Researcher: The target is the ATP synthase epsilon chain from Gammaproteobacteria: MSLELTIVSTERSIYKGQVSAVFAVGREGGFEIRPGHSHFLTCIETGHIYYDEVGKKQRQGLFVQGGLLEATPTSVIAVLDTAILTSEIDEEKEKEAILKATAALKHSGKINYSAALSELKESTTKLAILKELMQRRKH

The starting minibinder is: MKKFKEEIEKDLDELEKIAGPDDPQVKEAKNQAEVFIELVESEEDKKLKKQLKKSFKFLLKGTKKELKKKKKQ

Backbone model:
């Protein structure tokens, strides 16, 4: 059996297809959805969505910031505020962003401390997603 | 290094004392710690390694400040 996964953001349609599992991060932490799951609706926290396409070995994923996810026994719909595909994440760019945010925390002052800290957390999460998906690539 | 991991665990324990183990920011900090430890261990450039360690210390310091602010409000 499979789930029909639909992922959209405010800017674009991101994915529609048949999957065997969906993994996401909610208010209580990570959770997994498989075919036959009872109906529920939850908020998506900043983090990841992973999904396993039917007939494909490579797990797909994206970075998300906010949204809603609704599941039924046969479908999952995620409506996201911000979504970044893993193919759009540049590892070197995110490492550079970590270093720049750290420098901002040290030098430019305490007024922008919260913004710099948020950027550091965001880039760290993107790198975590890349490492998870790269570790599972074994073709 | 094992010492870096021990320092991280101590910092995470402090966050747990402030907000409890089920606080979303404490859980996020633990997840981020795993990422930074792996980045530090896999990085061959000693200068970058040191900068990454420092970056995470700033992350934990900032998280602690935010949690303390929330308790006052």
């Amino acid at each position: 059996m499979s789930l029909e996964l639909t992922i959209v953001s405010t800017e674009r349609s991101i994915y529609k297809g048949q999957v065997s599992a969906v993994f996401a991060v909610g208010r209580e932490g990570g959770f997994e959805i498989r075919p036959g799951h009872s109906h529920f609706l939850t908020c998506i926290e900043t983090g990841h969505i992973y999904y396993d396409e039917v007939g494909k070995k490579q797990r797909q994923g994206l970075f998300v910031q906010g949204g809603l996810l609704e599941a039924t026994p046969t479908s999952v719909i995620a409506v996201l505020d911000t979504a970044i595909l893993t193919s759009e994440i540049d590892e070197e760019k995110e490492k550079e962003a970590i270093l720049k945010a750290t420098a901002a925390l040290k030098h430019s002052g305490k007024i922008n401390y919260s913004a710099a800290l948020s950027e550091l957390k965001e880039s760290t999460t993107k790198l975590a997603i890349l490492k998870e998906l790269m570790q599972r690539r074994k073709h | 290094m094992k010492k870096f991991k021990e320092e991280i665990e101590k910092d995470l324990d402090e966050l747990e004392k402030i907000a409890g183990p089920d606080d979303p920011q404490v859980k996020e900090a633990k997840n981020q710690a795993e990422v930074f430890i792996e980045l530090v261990e896999s990085e061959e450039d000693k200068k970058l390694k040191k900068q990454l360690k420092k970056s995470f210390k700033f992350l934990l310091k900032g998280t602690k400040k935010e949690l303390k602010k929330k308790k006052k409000q």

Modeller: All structures and binding outcomes here are computational estimates, and none has been measured.

Researcher: Would the binder mutations Q32R, L48Q and E66M be worth keeping together?

Modeller: No, predicted binding declines. Position 32 is on the binder's second helix, and 48 and 66 are on its third. Neither the starting design nor the mutant docks convincingly, so contacts can't explain the decline, and no single mutation can be blamed.

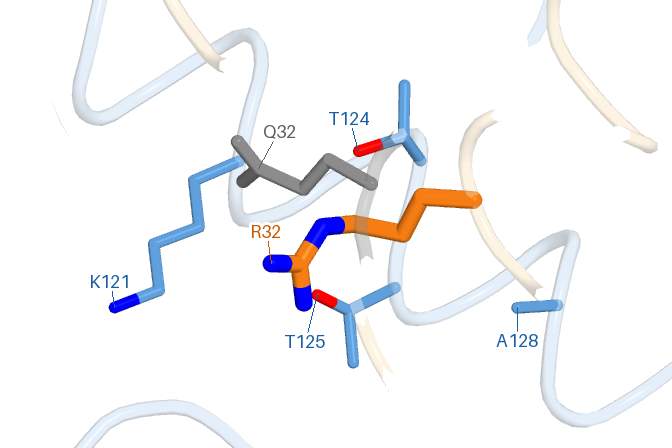
Q32R is shown with target K121, T124, T125 and A128, with the old side chain gray, the new one orange and the target's residues blue. Dashes in these pictures mark polar contacts in a single prediction; the text follows the consensus of the predictions, so the two can differ.

Researcher: Before I order E66I, does it hurt binding?

Modeller: Yes, binding is predicted to suffer. A negative charge on the third helix gives way to a branched hydrocarbon, but with both placements uncertain, I can't name a lost partner.

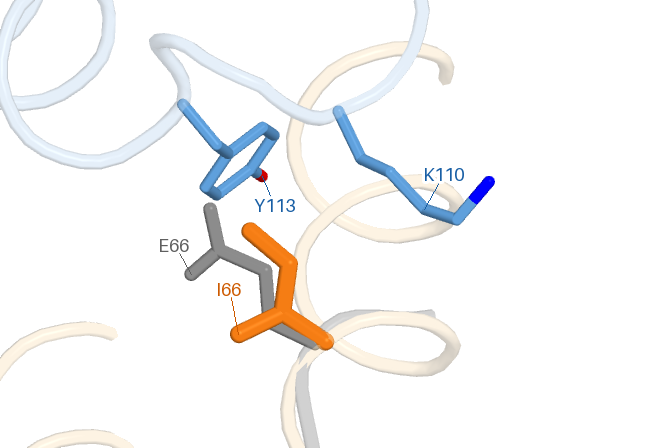
E66I is shown with target K110 and Y113, the old binder laid onto the new pose.

Researcher: Is L59N a neutral change?

Modeller: No, it's predicted to be detrimental. This third-helix leucine becomes a small polar amide, which generally suits helices less well. That might matter, though there is no reliable interface to inspect.

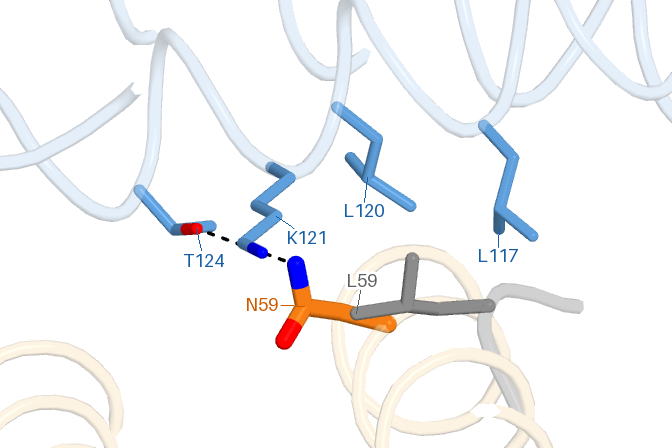
L59N is shown with target L117, L120, K121 and T124.

Researcher: Would L59E be worth adopting?

Modeller: No, modelled binding declines. Glutamate suits helices better than asparagine, so helix preference alone seems an incomplete explanation. The binder's placement remains unresolved.

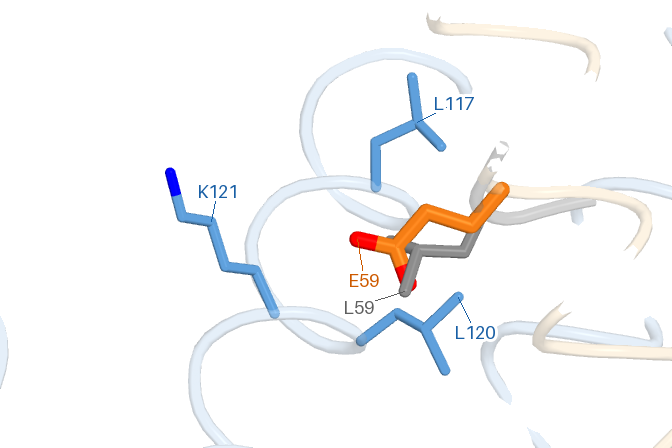
L59E is shown with target L117, L120 and K121.

Researcher: Does L59S cost any binding?

Modeller: Yes, the prediction is worse. Serine, like asparagine and glutamate, removes hydrophobic surface. I infer that the starting design benefits from leucine here, but it has no dependable pose to confirm that.

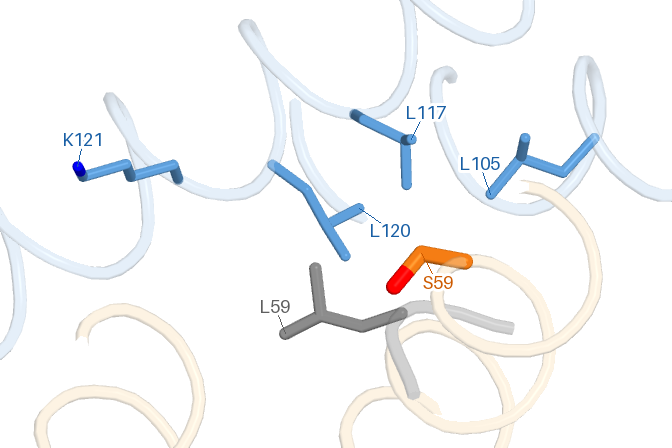
L59S is shown with target L105, L117, L120 and K121.

Researcher: Is K61E neutral for binding?

Modeller: Yes, predicted binding is about the same. Reversing this charge on the third helix leaves the docking uncertain, so the starting design stays as the parent, the best design so far.

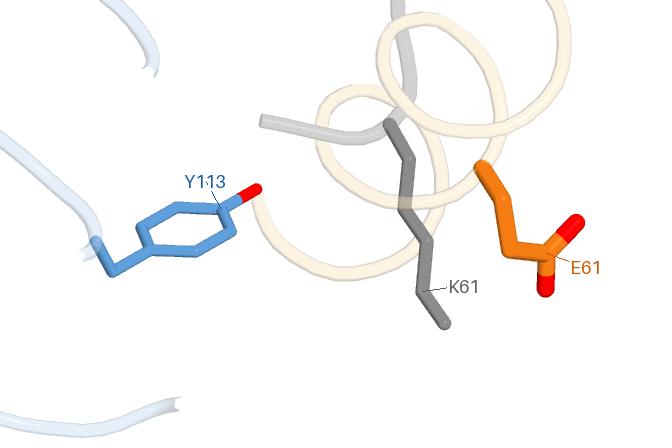
K61E is shown with target Y113.

Researcher: If I adopt Q32H, is it worth keeping?

Modeller: Yes, predicted binding improves greatly, and the binder now has a well-defined pose. H32, on the second helix, rests against target K121 and T124 and hydrogen-bonds to target T125. Histidine offers a flat packing surface and polar nitrogens in one rigid ring, which plausibly suits this partly polar stretch of helix better than flexible glutamine. This mutant becomes the parent.

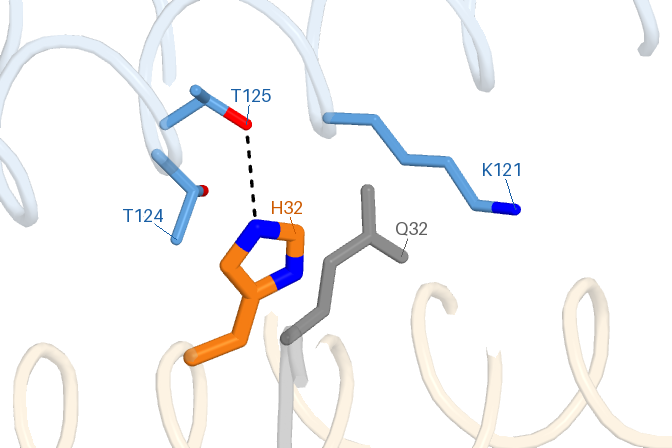
Q32H is shown with target K121, T124 and T125.

Researcher: Before L52F goes on the order sheet, does it hurt?

Modeller: No, it's predicted to help. On the third helix, leucine reaches only target L99, whereas phenylalanine covers I98 as well, so the larger ring probably buries more of that hydrophobic patch. Binder Q51 and K54 also settle against target L99 and T102, respectively, although binder E43 loses its salt bridge to target K95. F52 joins the parent.

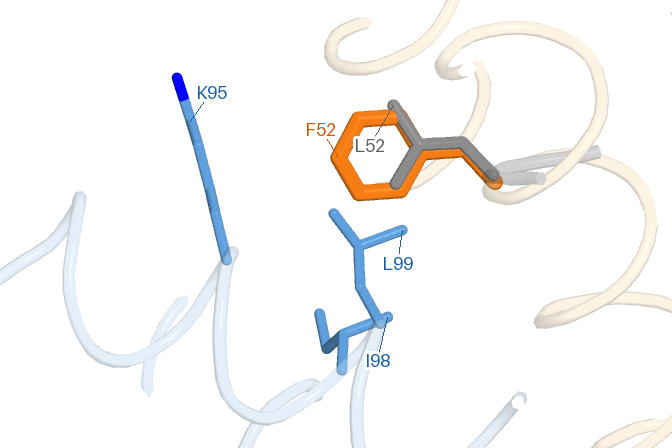
L52F is shown with target K95, I98 and L99.

Researcher: Is the combination of F36L, L48M and E66H neutral?

Modeller: No, it's predicted to be strongly detrimental. On the second helix, F36 spans target I98 and T124, while leucine keeps only T124. M48 makes fuller contact with target L99 than leucine does, but H66 forfeits the glutamate's salt bridge to target K121.

The binder also shifts. Its H32 hydrogen bond moves from target T125 to T124, and its V35 leaves target T124 and L127. Binder E28 and L39 gain contacts with target K121 and K131, apparently too little compensation. The three mutations can't be judged separately.

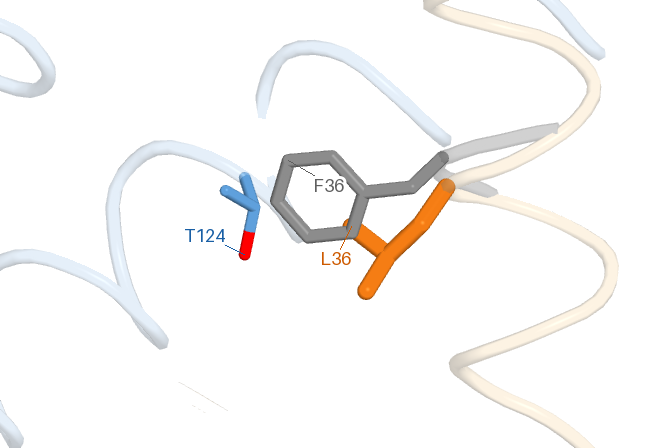
F36L is shown with target T124, the old binder laid onto the new pose.

Researcher: Would L59Q be worth keeping in this parent?

Modeller: No, predicted binding falls sharply. L59 lies against target L120, K121 and T124. Glutamine still touches L120 and K121, adds L117 and hydrogen-bonds to T124, while binder K54 loses target T102 and K106. Burying an amide in place of leucine may cost more here than the hydrogen bond repays.

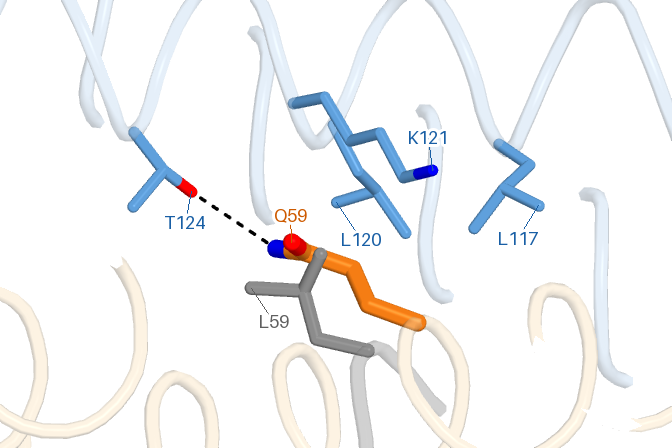
L59Q is shown with target L117, L120, K121 and T124.

Researcher: Does Q51S hurt binding?

Modeller: Yes, binding is expected to suffer. Glutamine reaches from the third helix to target L99, which the shorter serine only grazes. The pose shifts: binder Q25 and E28 hydrogen-bond to target S114 and S118, and binder H32 meets target L117. However, H32 loses its bond to target T125, and binder V35 leaves target L127 and A128. Glutamine's length may help hold the binder in register.

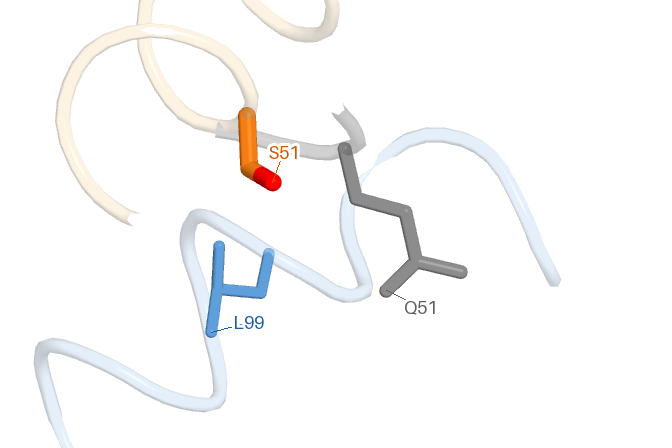
Q51S is shown with target L99.

Researcher: Are S42E, S55G and L59Q neutral when made together?

Modeller: No, they're predicted to be beneficial, and all three enter the parent. On the second helix, S42 has no lasting partner, whereas E42 forms a salt bridge with target K95, despite sitting near the like-charged target E91. On the third, G55 gives up serine's packing and hydrogen bond with target T102, only brushing T102 and L120. Q59 keeps just target K121 of leucine's partners, and binder T63 gains a hydrogen bond to that lysine.

Since L59Q alone is strongly unfavorable in the predictions, context matters. Glycine may let the helix settle with the amide less buried, or the new salt bridge may compensate, but neither is isolated.

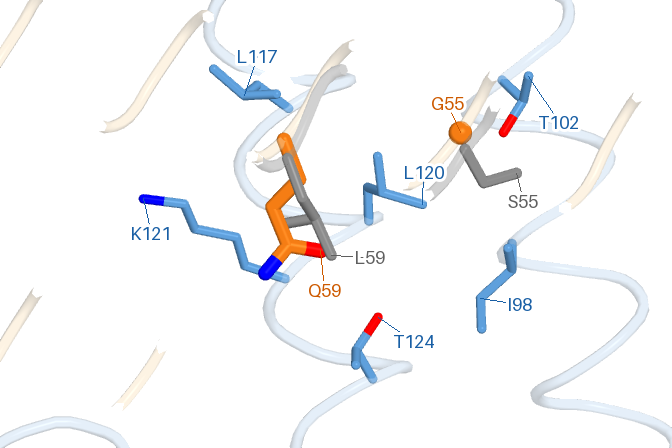
L59Q and S55G are shown with target I98, T102, L117, L120, K121 and T124.

Researcher: Would I8V, K54E and G62A together be worth adopting?

Modeller: Not especially; predicted binding barely changes. Position 8, on the first helix, has no persistent target contact either way. On the third helix, K54 leans on target T102 and K106, while E54 leaves T102 and adds a salt bridge to K106. A62 packs against target L117, which glycine hardly reaches. Binder Q51 gains target T102 and a hydrogen bond to the backbone of target L99, but binder T63 loses its bond to target K121. The parent stays.

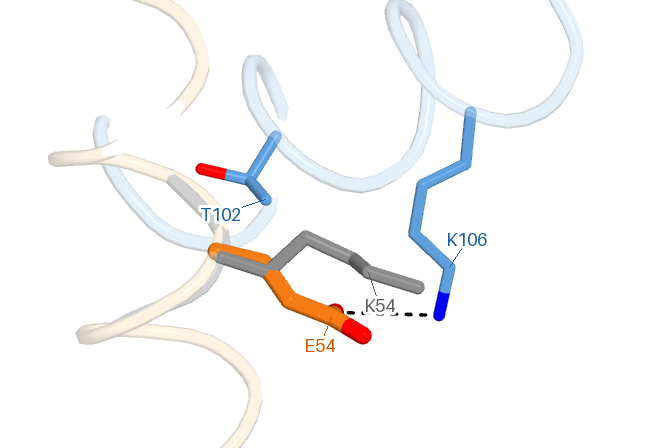
K54E is shown with target T102 and K106.

Researcher: If I order K54E by itself, does it hurt?

Modeller: No, it's essentially neutral in the prediction. The salt bridge to target K106 and the extra binder Q51 contacts recur, while position 54 loses target T102 and binder P24 loses the target's loop residue E28. Exposed salt bridges compete with water, which may be why this one brings no net gain. K54 stays.

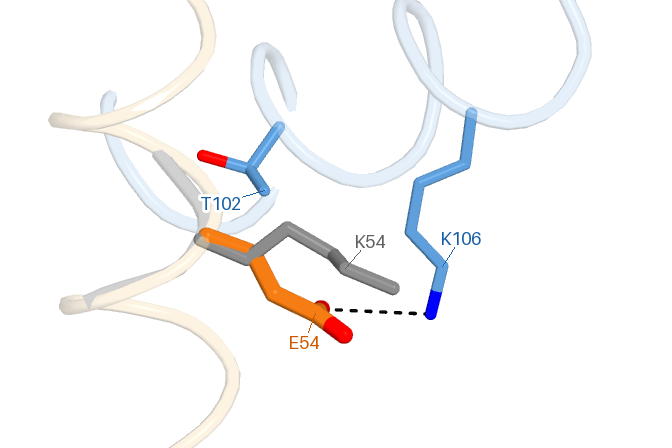
K54E is shown with target T102 and K106.

Researcher: Is the reversion H32Q neutral?

Modeller: No, it's predicted to be severely detrimental. Glutamine retains target T124 but loses histidine's packing on K121 and hydrogen bond to T125. Binder P24 and T63 also lose their contacts with target E28 and K121, respectively. That supports the inference that the ring anchors the wider interface.

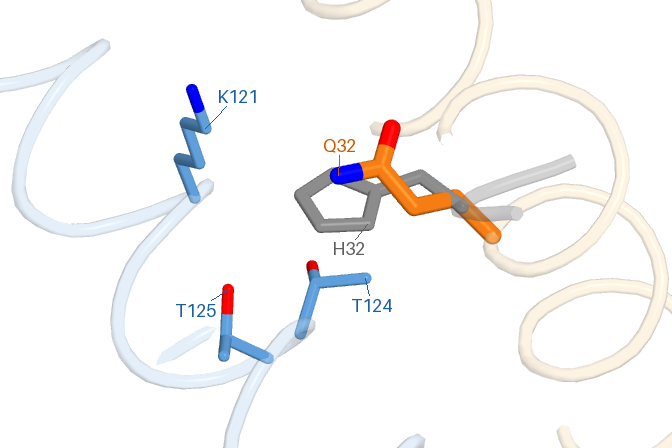
H32Q is shown with target K121, T124 and T125.

Researcher: Would E34D be worth keeping?

Modeller: Not especially; modelled binding hardly moves. Both acids only skim target K131 from the second helix, so shortening the side chain seems to sacrifice little. The parent keeps E34.

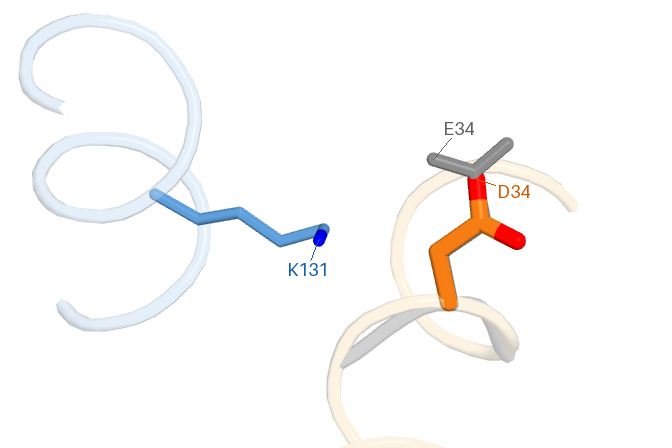
E34D is shown with target K131.

Researcher: Before I list G55H, does it harm binding?

Modeller: Yes, predicted binding suffers badly, and the mutant no longer docks reliably. Glycine sits close to target T102 and L120 with no side chain to accommodate. Serine fits there in earlier parents, so I infer that the gap admits a small residue but not a ring.

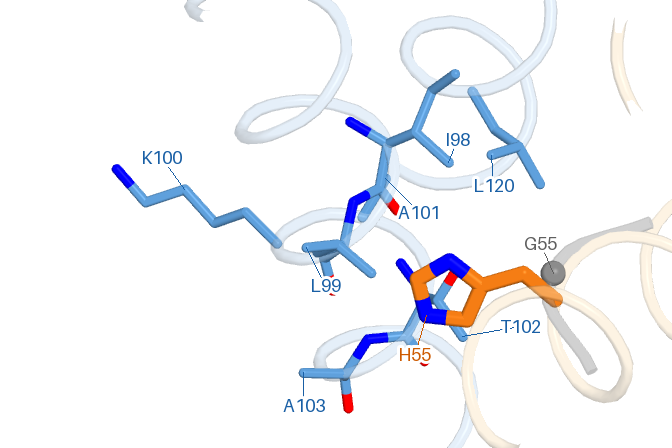
G55H is shown with target I98, L99, K100, A101, T102, A103 and L120, the mutant laid onto the parent's pose.

Researcher: Are the binder mutations E28Q, L48K and K54E neutral together?

Modeller: Yes, they're predicted to be about neutral, so the parent is unchanged. On the binder's second helix, position 28 only brushes target K121 and T125, whether acid or amide. K48 lies on target L99 as leucine does, presumably using its hydrocarbon stem. E54 again trades contact with target T102 for a salt bridge to K106.

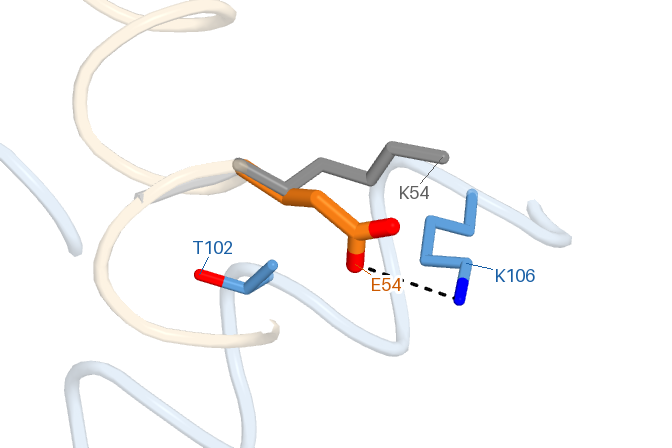
K54E is shown with target T102 and K106.

Researcher: Which design is best overall?

Modeller: The one carrying Q32H, S42E, L52F, S55G and L59Q, which has a confidently modelled interface and far better predicted binding than the start: MKKFKEEIEKDLDELEKIAGPDDPQVKEAKNHAEVFIELVEEEEDKKLKKQFKKGFKFQLKGTKKELKKKKKQ

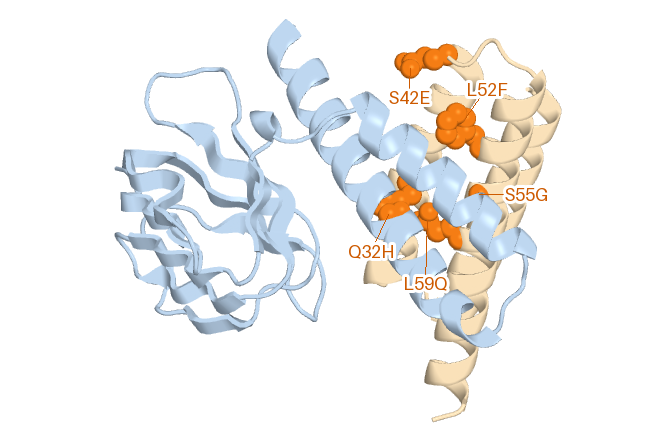
The whole final complex is shown with the target pale blue, the binder pale orange and the side chains that differ from the start as orange spheres.

Researcher: What does this target want from a binder?

Modeller: The predictions favor two binder helices covering the target's helical surface from K95 to K131. The clearest preferences are histidine at binder position 32, packing on target K121 and T124 and hydrogen-bonding to T125, and phenylalanine at 52, covering target I98 and L99. Binder Q51 supplies the length to reach L99.

Around these, the modelled interface uses hydrophobic binder side chains: V35 on target T124, L127 and A128, F36 on I98 and T124, L39 on K95 and L127, and F58 on T102, L105 and K106. Binder acids E38, E42 and E66 pair with target K131, K95 and K121, respectively. These contacts aren't individually shown to be necessary, and binder positions 34 and 54 tolerate the swaps tried.

The predictions argue against bulk at binder position 55, serine at 51 and glutamine at 32. They also disfavor replacing leucine 59 with a polar residue on its own, with glutamine favored only alongside E42 and G55. Above all, they favor preserving the packing that holds the pose, since an added hydrogen bond or salt bridge doesn't reliably improve predicted binding.